Scientist: The target is a bacterial TRAM domain-containing protein: MSSNSRPTFTTAQVTLTNQDEWYPLPDIKVGEGCEVVIKSKTGNTGEINVAHDDDDSKNGPFILDNPGDSLSLRIKNTTQIVVSSSVAGQVVEIITEK

The starting nanobody, numbered sequentially rather than by an antibody scheme, is: QLQLQESGPGLVKPSETLSLTCTVSGMSVNSRKTAWGWIRQPPGKGLEWIGHIDYKGSTDYNPSLENRVTISVDTSKNQFSLKLSSVTAADTAVYYCARGGSYNISPNHRGQGTLVTVSS

In silico complex, binder last:
Amino acid sequence: MSSNSRPTFTTAQVTLTNQDEWYPLPDIKVGEGCEVVIKSKTGNTGEINVAHDDDDSKNGPFILDNPGDSLSLRIKNTTQIVVSSSVAGQVVEIITEK
Amino acid sequence: QLQLQESGPGLVKPSETLSLTCTVSGMSVNSRKTAWGWIRQPPGKGLEWIGHIDYKGSTDYNPSLENRVTISVDTSKNQFSLKLSSVTAADTAVYYCARGGSYNISPNHRGQGTLVTVSS
């Protein structure tokens, strides 16, 4: 029999345990030409701040203000995406296509 | 919420190494986009920046001190430290640990300070 197909997408979560701490996304393989989607979990009560780990500008982060808000990024190295919240215990959900 | 606490001997003999530890609570010392630093205030003088270490392990030290300073991180204890070698009476000061960003560290989040006296 032929080999089974591989999964075409992957999900992950990051719990932002401490307020104001910046957490990298896990290292997830992203397919060529595909995007990573980041979503604030619907049970969150605070904002999710999103930034590039290497961005030293003072312009401030991109903000997911409300539970369920999402953003798509075309980025190869997902660990370069960092997230934080002013509220402890918020959760970021992630989906990527391979 | 972030709390910082300095610890170490308050008295150090000349020519020896001053060694201080900062315990970080409420936040990981490994937090991305974060640097940890040391400043000091000699009696009757202004604040002097000593240096910092960022989350990538890159250090930046005050040029006047750089050949005597080592700043390091202990992730297992959530601490960072200062070693200042070959001390003299001029190194007597109140030492503060702080959370800071790039070269322009704001002392908004710093410890209460610990006096270190260099004396025989």

All structures and binding changes here are computed predictions, not measurements.

Would changing the binder's arginine 99 to tyrosine, in CDR3, mature affinity?

Colleague: No, it erodes predicted affinity. Arg99 only grazes the target's Asp20, yet with tyrosine no reliable binding pose emerges. A positive charge near that acid may matter more than the light contact suggests.

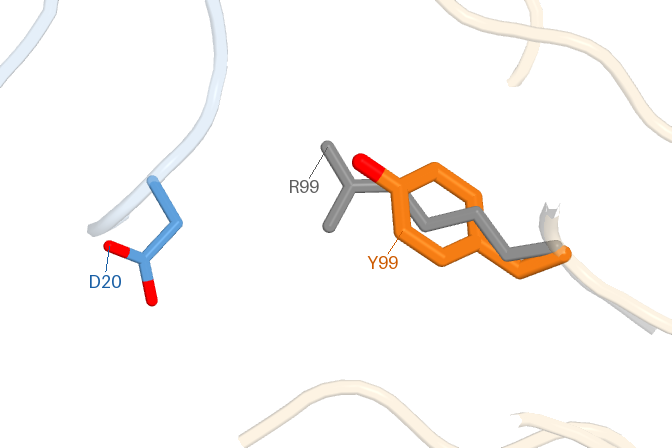
Arginine 99 to tyrosine near target Asp20, with the old side chain gray, the new one orange and target residues blue. Throughout, dashed lines are the polar contacts of just the one model drawn; the description keeps to bonds found in a majority of the models.

Scientist: Does serine 31 to histidine with arginine 32 to valine, both in CDR1, favour binding?

Colleague: The pair is predicted to disfavour it. In the baseline, both residues hydrogen-bond to the target's Trp22 backbone, and Arg32 forms a salt bridge with target Asp53. The variant cannot be placed with confidence, and neither substitution can be blamed separately.

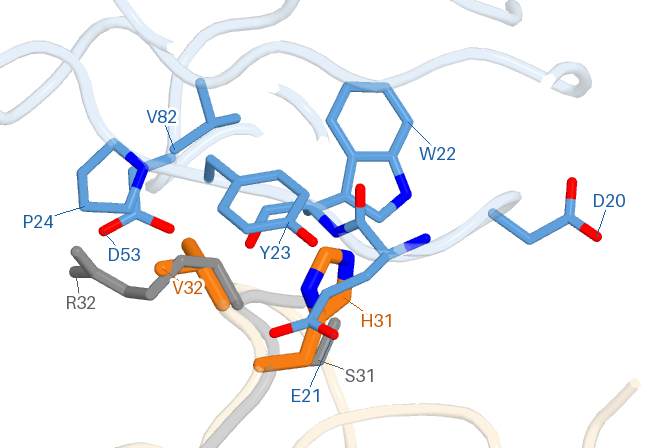
Serine 31 to histidine and arginine 32 to valine, beside target Glu21, Trp22 and Asp53.

Scientist: Is arginine 32 to tyrosine alone an improvement over the baseline?

Colleague: No, it's a predicted step backward. Besides pairing with Asp53, arginine lies against the target's Trp22, Pro24 and Val82. Tyrosine gives no dependable pose, perhaps because a rigid ring fits poorly where a flexible chain sits.

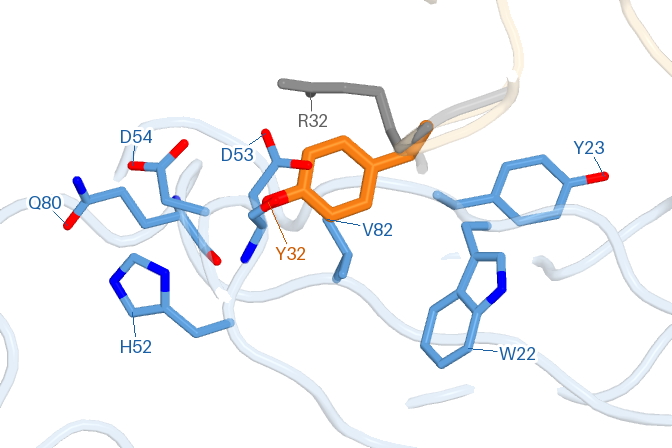
Arginine 32 to tyrosine, with target Trp22, Asp53 and Val82.

Scientist: Does lysine 56 to asparagine, in CDR2, weaken or strengthen the binder's grip?

Colleague: It weakens the modelled grip. Lys56 makes a salt bridge with the target's Asp54, which short, neutral asparagine cannot reproduce. That loss plausibly explains why the pose becomes uncertain.

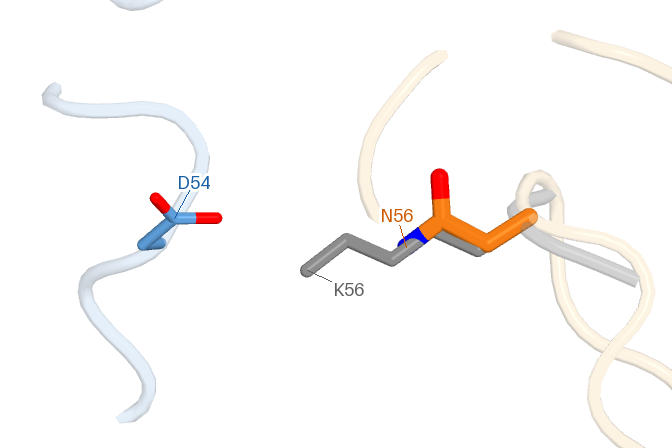
Lysine 56 to asparagine, beside target Asp54.

Scientist: Would lysine 33 to tyrosine in CDR1, with tyrosine 55 to arginine in CDR2, count as affinity-maturing?

Colleague: No, computed affinity falls. Lys33 rests on the target's Trp22 and Val82 and hydrogen-bonds to the backbone of its His52, Asp53 and Asp55. Binder Tyr55 also holds that Asp53. With both replaced, no convincing arrangement appears.

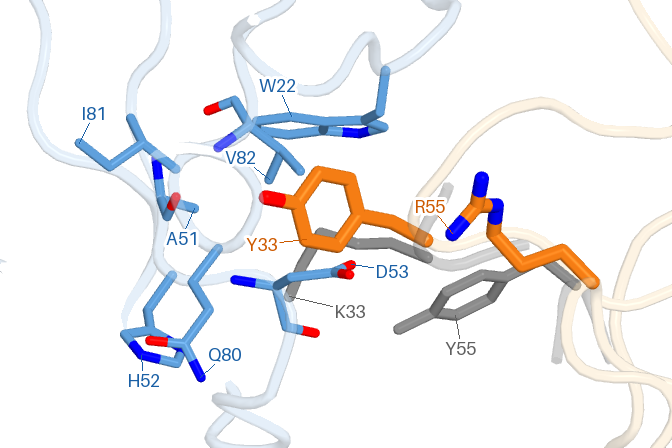
Lysine 33 to tyrosine and tyrosine 55 to arginine, near target Trp22, His52 and Asp53.

Scientist: Suppose tyrosine 55 to arginine comes with arginine 32 to glutamine. Does that favour or disfavour binding?

Colleague: Neither, by prediction, so the baseline stays. The binder adopts a different pose, in which Gln32 has a backbone hydrogen bond to target Trp22, the salt bridge is gone and Arg55 finds no steady partner. A similar outcome can therefore conceal a different interface.

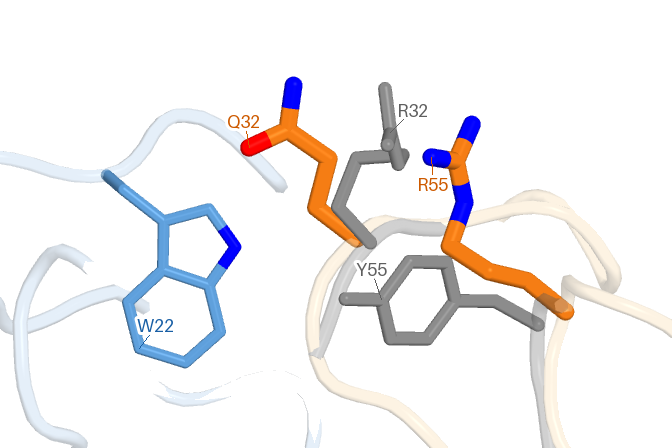
Arginine 32 to glutamine and tyrosine 55 to arginine near target Trp22, with the old binder overlaid on the new pose.

Scientist: Does serine 31 to aspartate with arginine 32 to tryptophan improve on the baseline?

Colleague: No, predicted binding slips, and the pose is unresolved. Ser31 sits against the target's Glu21, so aspartate could bring like charges together, while tryptophan gives up the salt bridge to target Asp53. Either or both could be responsible.

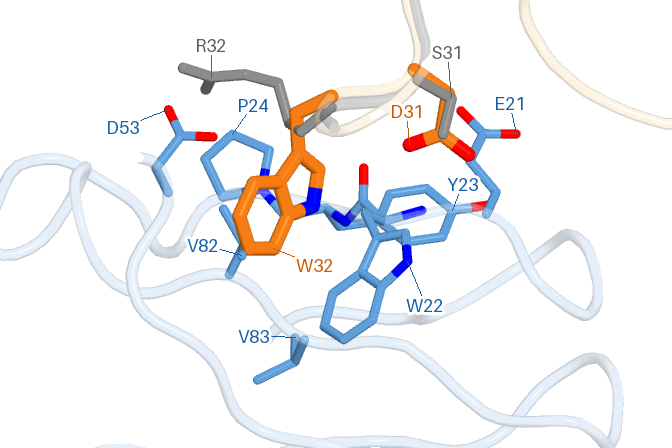
Serine 31 to aspartate and arginine 32 to tryptophan, with target Glu21, Trp22 and Asp53.

Scientist: What does arginine 32 to phenylalanine do to the grip?

Colleague: It is expected to weaken it. Phenylalanine might seem suited to the target's Trp22, Pro24 and Val82, but the variant has no trustworthy placement. As with tyrosine, a ring seems a poor replacement for a flexible chain with a polar tip.

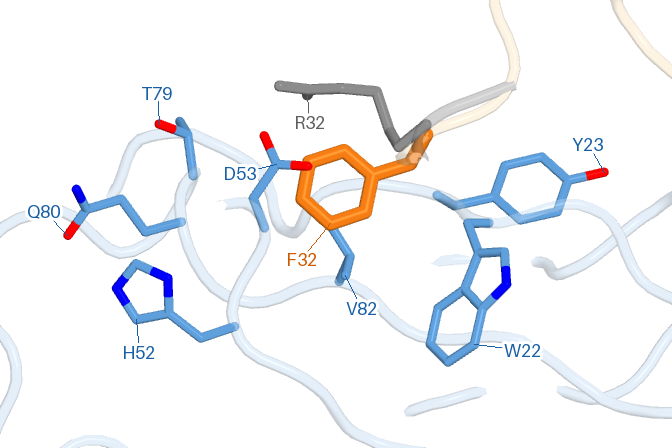
Arginine 32 to phenylalanine, among target Trp22, Asp53 and Val82.

Scientist: Would methionine 27 to glycine, also in CDR1, mature affinity alongside arginine 32 to tyrosine?

Colleague: No, modelled affinity drops, with no clear pose. Glycine removes the side chain that leans on target Glu21. Tyrosine at 32 is already unfavourable alone, so this shows only that glycine does not rescue it.

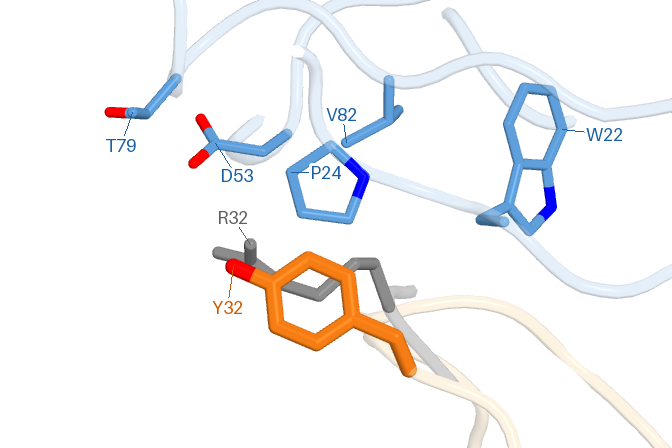
The arginine 32 to tyrosine substitution, with target Trp22, Pro24 and Asp53.

Scientist: Is binding favoured or disfavoured by arginine 32 to methionine?

Colleague: Disfavoured, in the prediction. Methionine is long and flexible but cannot pair with target Asp53, and the binder's placement becomes doubtful. Hydrophobic contact alone appears insufficient here.

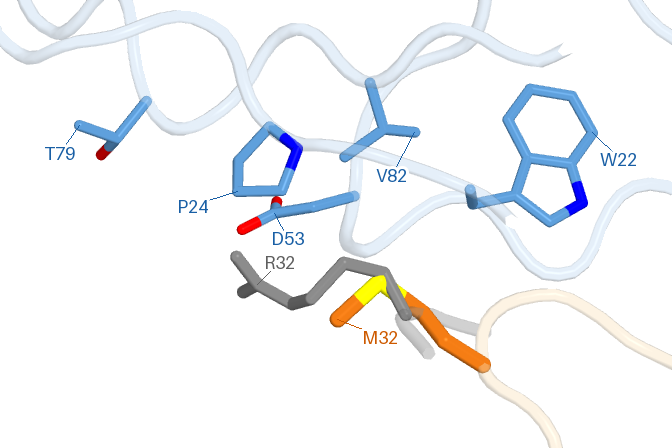
Arginine 32 to methionine, beside target Trp22, Pro24 and Asp53.

Scientist: Is tyrosine 55 to arginine an improvement by itself?

Colleague: No, it's a computed setback. Tyr55 presses against target Asp53 and hydrogen-bonds to both its side chain and backbone. Arginine offers a complementary charge but yields no reliable pose. It breaks even only alongside Gln32, where the binder sits differently.

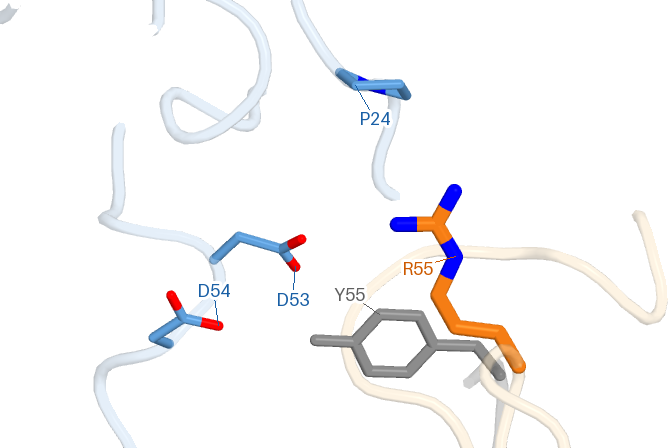
Tyrosine 55 to arginine, near target Pro24, Asp53 and Asp54.

Scientist: Does changing the binder's aspartate 54 to asparagine, in CDR2, loosen or tighten its grip?

Colleague: It tightens the predicted grip and becomes the baseline. Neither residue makes steady target contact. Elsewhere, binder Tyr103 gains packing against target Trp22 and Pro61, while binder Lys33 loses its hydrogen bond to the target's Asp53 backbone. Removing a negative charge from a loop facing an acidic stretch may help, though the contacts don't establish that.

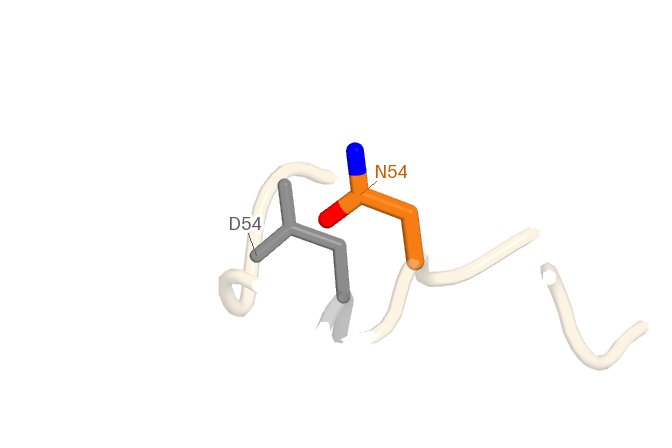
Aspartate 54 to asparagine on the binder, with no target residue close enough to draw.

Scientist: Would glycine 26 to asparagine, in CDR1, be an affinity-maturing substitution?

Colleague: Yes, it matures predicted affinity and is carried forward. Both residues only brush the target's Asn18, but binder Met27 now also reaches target Asp20, and binder Lys33 meets target Ala51. Replacing a flexible glycine may settle the loop and position its neighbours.

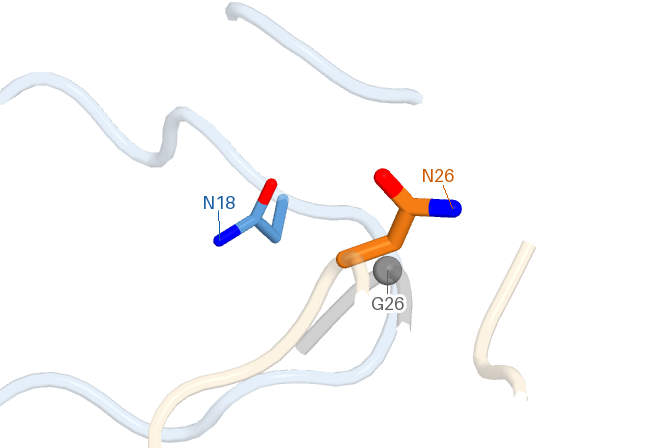
Glycine 26 to asparagine, next to target Asn18.

Scientist: On that baseline, does lysine 33 to asparagine favour binding?

Colleague: It strongly disfavours modelled binding, leaving no credible pose. Lys33 runs along the target's Trp22, Ala51 and Val82 and hydrogen-bonds to the backbone of its His52 and Asp55. Asparagine is probably too short to do both jobs.

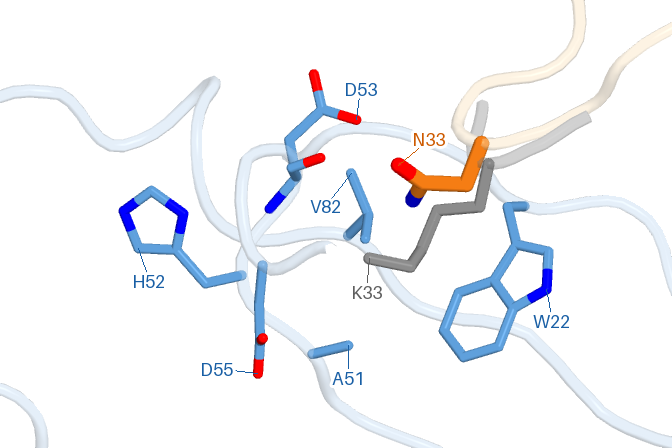
Lysine 33 to asparagine, with target Trp22, Ala51, His52, Asp55 and Val82.

Scientist: Is the methionine 27 to arginine variant better than the baseline?

Colleague: No, it's a large predicted step backward. Met27 lies against the target's Asp20 and Glu21, yet arginine leaves the pose undetermined despite those acids. The position may depend on methionine's fit more than on charge pairing.

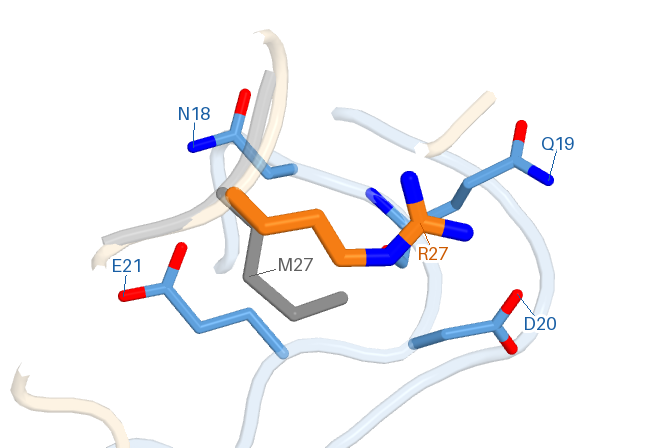
Methionine 27 to arginine, beside target Asp20 and Glu21.

Scientist: Next door, does serine 28 to lysine weaken or strengthen the grip?

Colleague: It weakens the computed grip. The backbone hydrogen bond to target Glu21 survives, and lysine even adds packing against that residue. The contacts don't explain this loss.

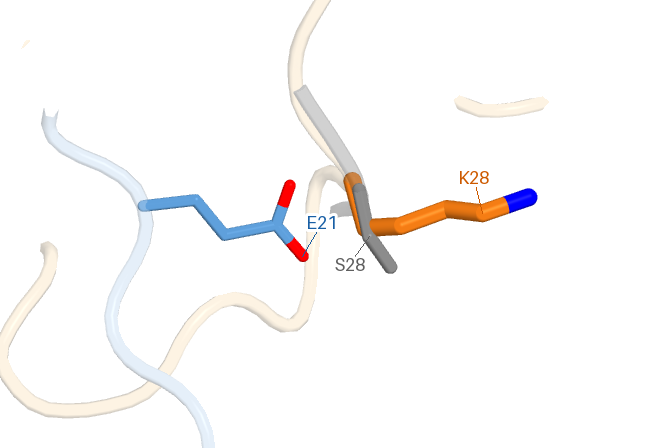
Serine 28 to lysine, with target Glu21.

Scientist: Would lysine 33 to tyrosine mature affinity on its own?

Colleague: No, it sharply erodes predicted affinity, and no firm pose remains. Tyrosine could offer packing, but lacks the ammonium group that suits the backbone carbonyls of target His52 and Asp55. Together with the asparagine variant, this suggests that both reach and charge matter.

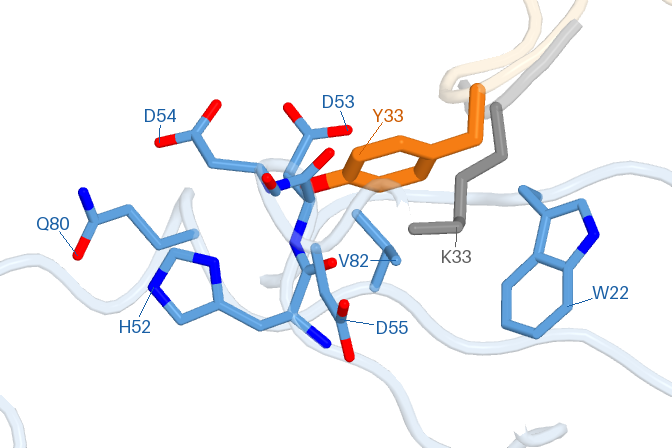
Lysine 33 to tyrosine, among target Trp22, His52, Asp55 and Val82.

Scientist: In CDR3, does tyrosine 103 to asparagine with asparagine 104 to glutamate favour or disfavour binding?

Colleague: The pair favours predicted binding and joins the baseline. Tyr103's packing against target Trp22, Gly60 and Pro61 gives way to Asn103's faint touch on target Asp56. Meanwhile Glu104 forms a salt bridge with target Lys58, whereas Asn104 has no steady partner. The bridge may outweigh the lost packing, but neither substitution is tested alone.

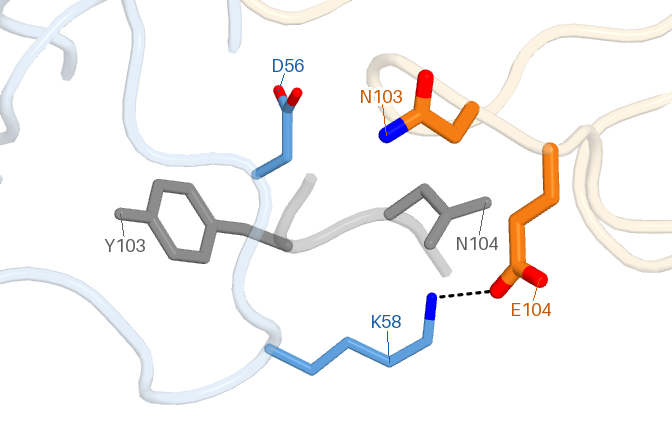
Tyrosine 103 to asparagine and asparagine 104 to glutamate near target Asp56 and Lys58, with the old binder overlaid on the new pose.

Scientist: Is methionine 27 to glycine with serine 31 to valine an improvement?

Colleague: No, it's a major setback in the prediction, with no secure pose. Glycine cannot supply Met27's packing against target Asp20 and Glu21, and valine lacks the hydroxyl that Ser31 offers the target's Trp22 backbone. Their separate costs are unknown.

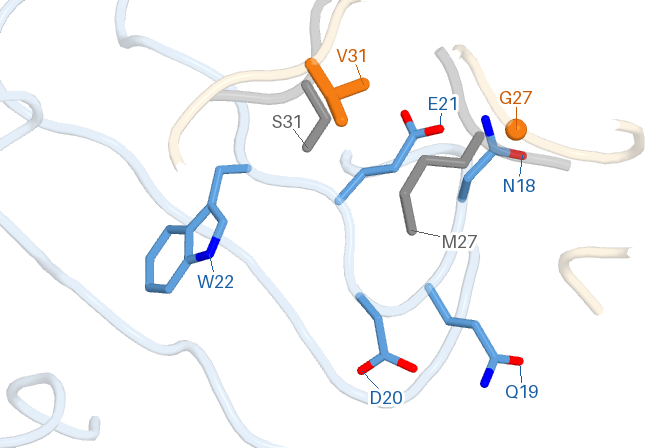
Methionine 27 to glycine and serine 31 to valine, beside target Asp20, Glu21 and Trp22.

Scientist: Which variant ranks best overall?

Colleague: The one combining glycine 26 to asparagine, aspartate 54 to asparagine, tyrosine 103 to asparagine and asparagine 104 to glutamate. Its predicted binding is far better than the starting design's, and its interface is modelled with confidence. Its sequence is: QLQLQESGPGLVKPSETLSLTCTVSNMSVNSRKTAWGWIRQPPGKGLEWIGHINYKGSTDYNPSLENRVTISVDTSKNQFSLKLSSVTAADTAVYYCARGGSNEISPNHRGQGTLVTVSS

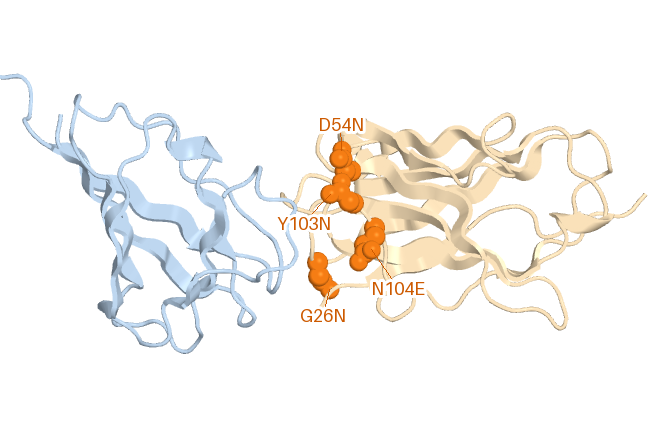
The whole final complex, with the target pale blue, the binder pale orange and side chains that differ from the start as orange spheres.

Scientist: What does this target want from a binder?

Colleague: The predictions favour a CDR1 fitted closely to the target's Asp20, Glu21 and Trp22, through Met27's packing, Ser28's backbone and Ser31's small hydroxyl side chain. They favour long, positive side chains at binder positions 32 and 33, which lie across target Trp22 and Val82 and reach its His52 to Asp55 stretch.

In CDR2, Tyr55 supplies packing and hydrogen bonds to target Asp53, and Lys56 pairs with target Asp54, with neutral asparagine preferred to aspartate between them. In CDR3, Arg99 hydrogen-bonds to the target's Asp20 backbone and acidic Glu104 meets target Lys58. Positions with little contact matter too, as the preference for asparagine over glycine at binder position 26 shows.

The predictions argue against aromatic or purely hydrophobic residues at 32, tyrosine or asparagine at 33, and giving up the charges at 56 and 99. They also discourage adding positive charge merely because target acids are nearby: as single substitutions at 27, 28 and 55, such additions all lower expected binding.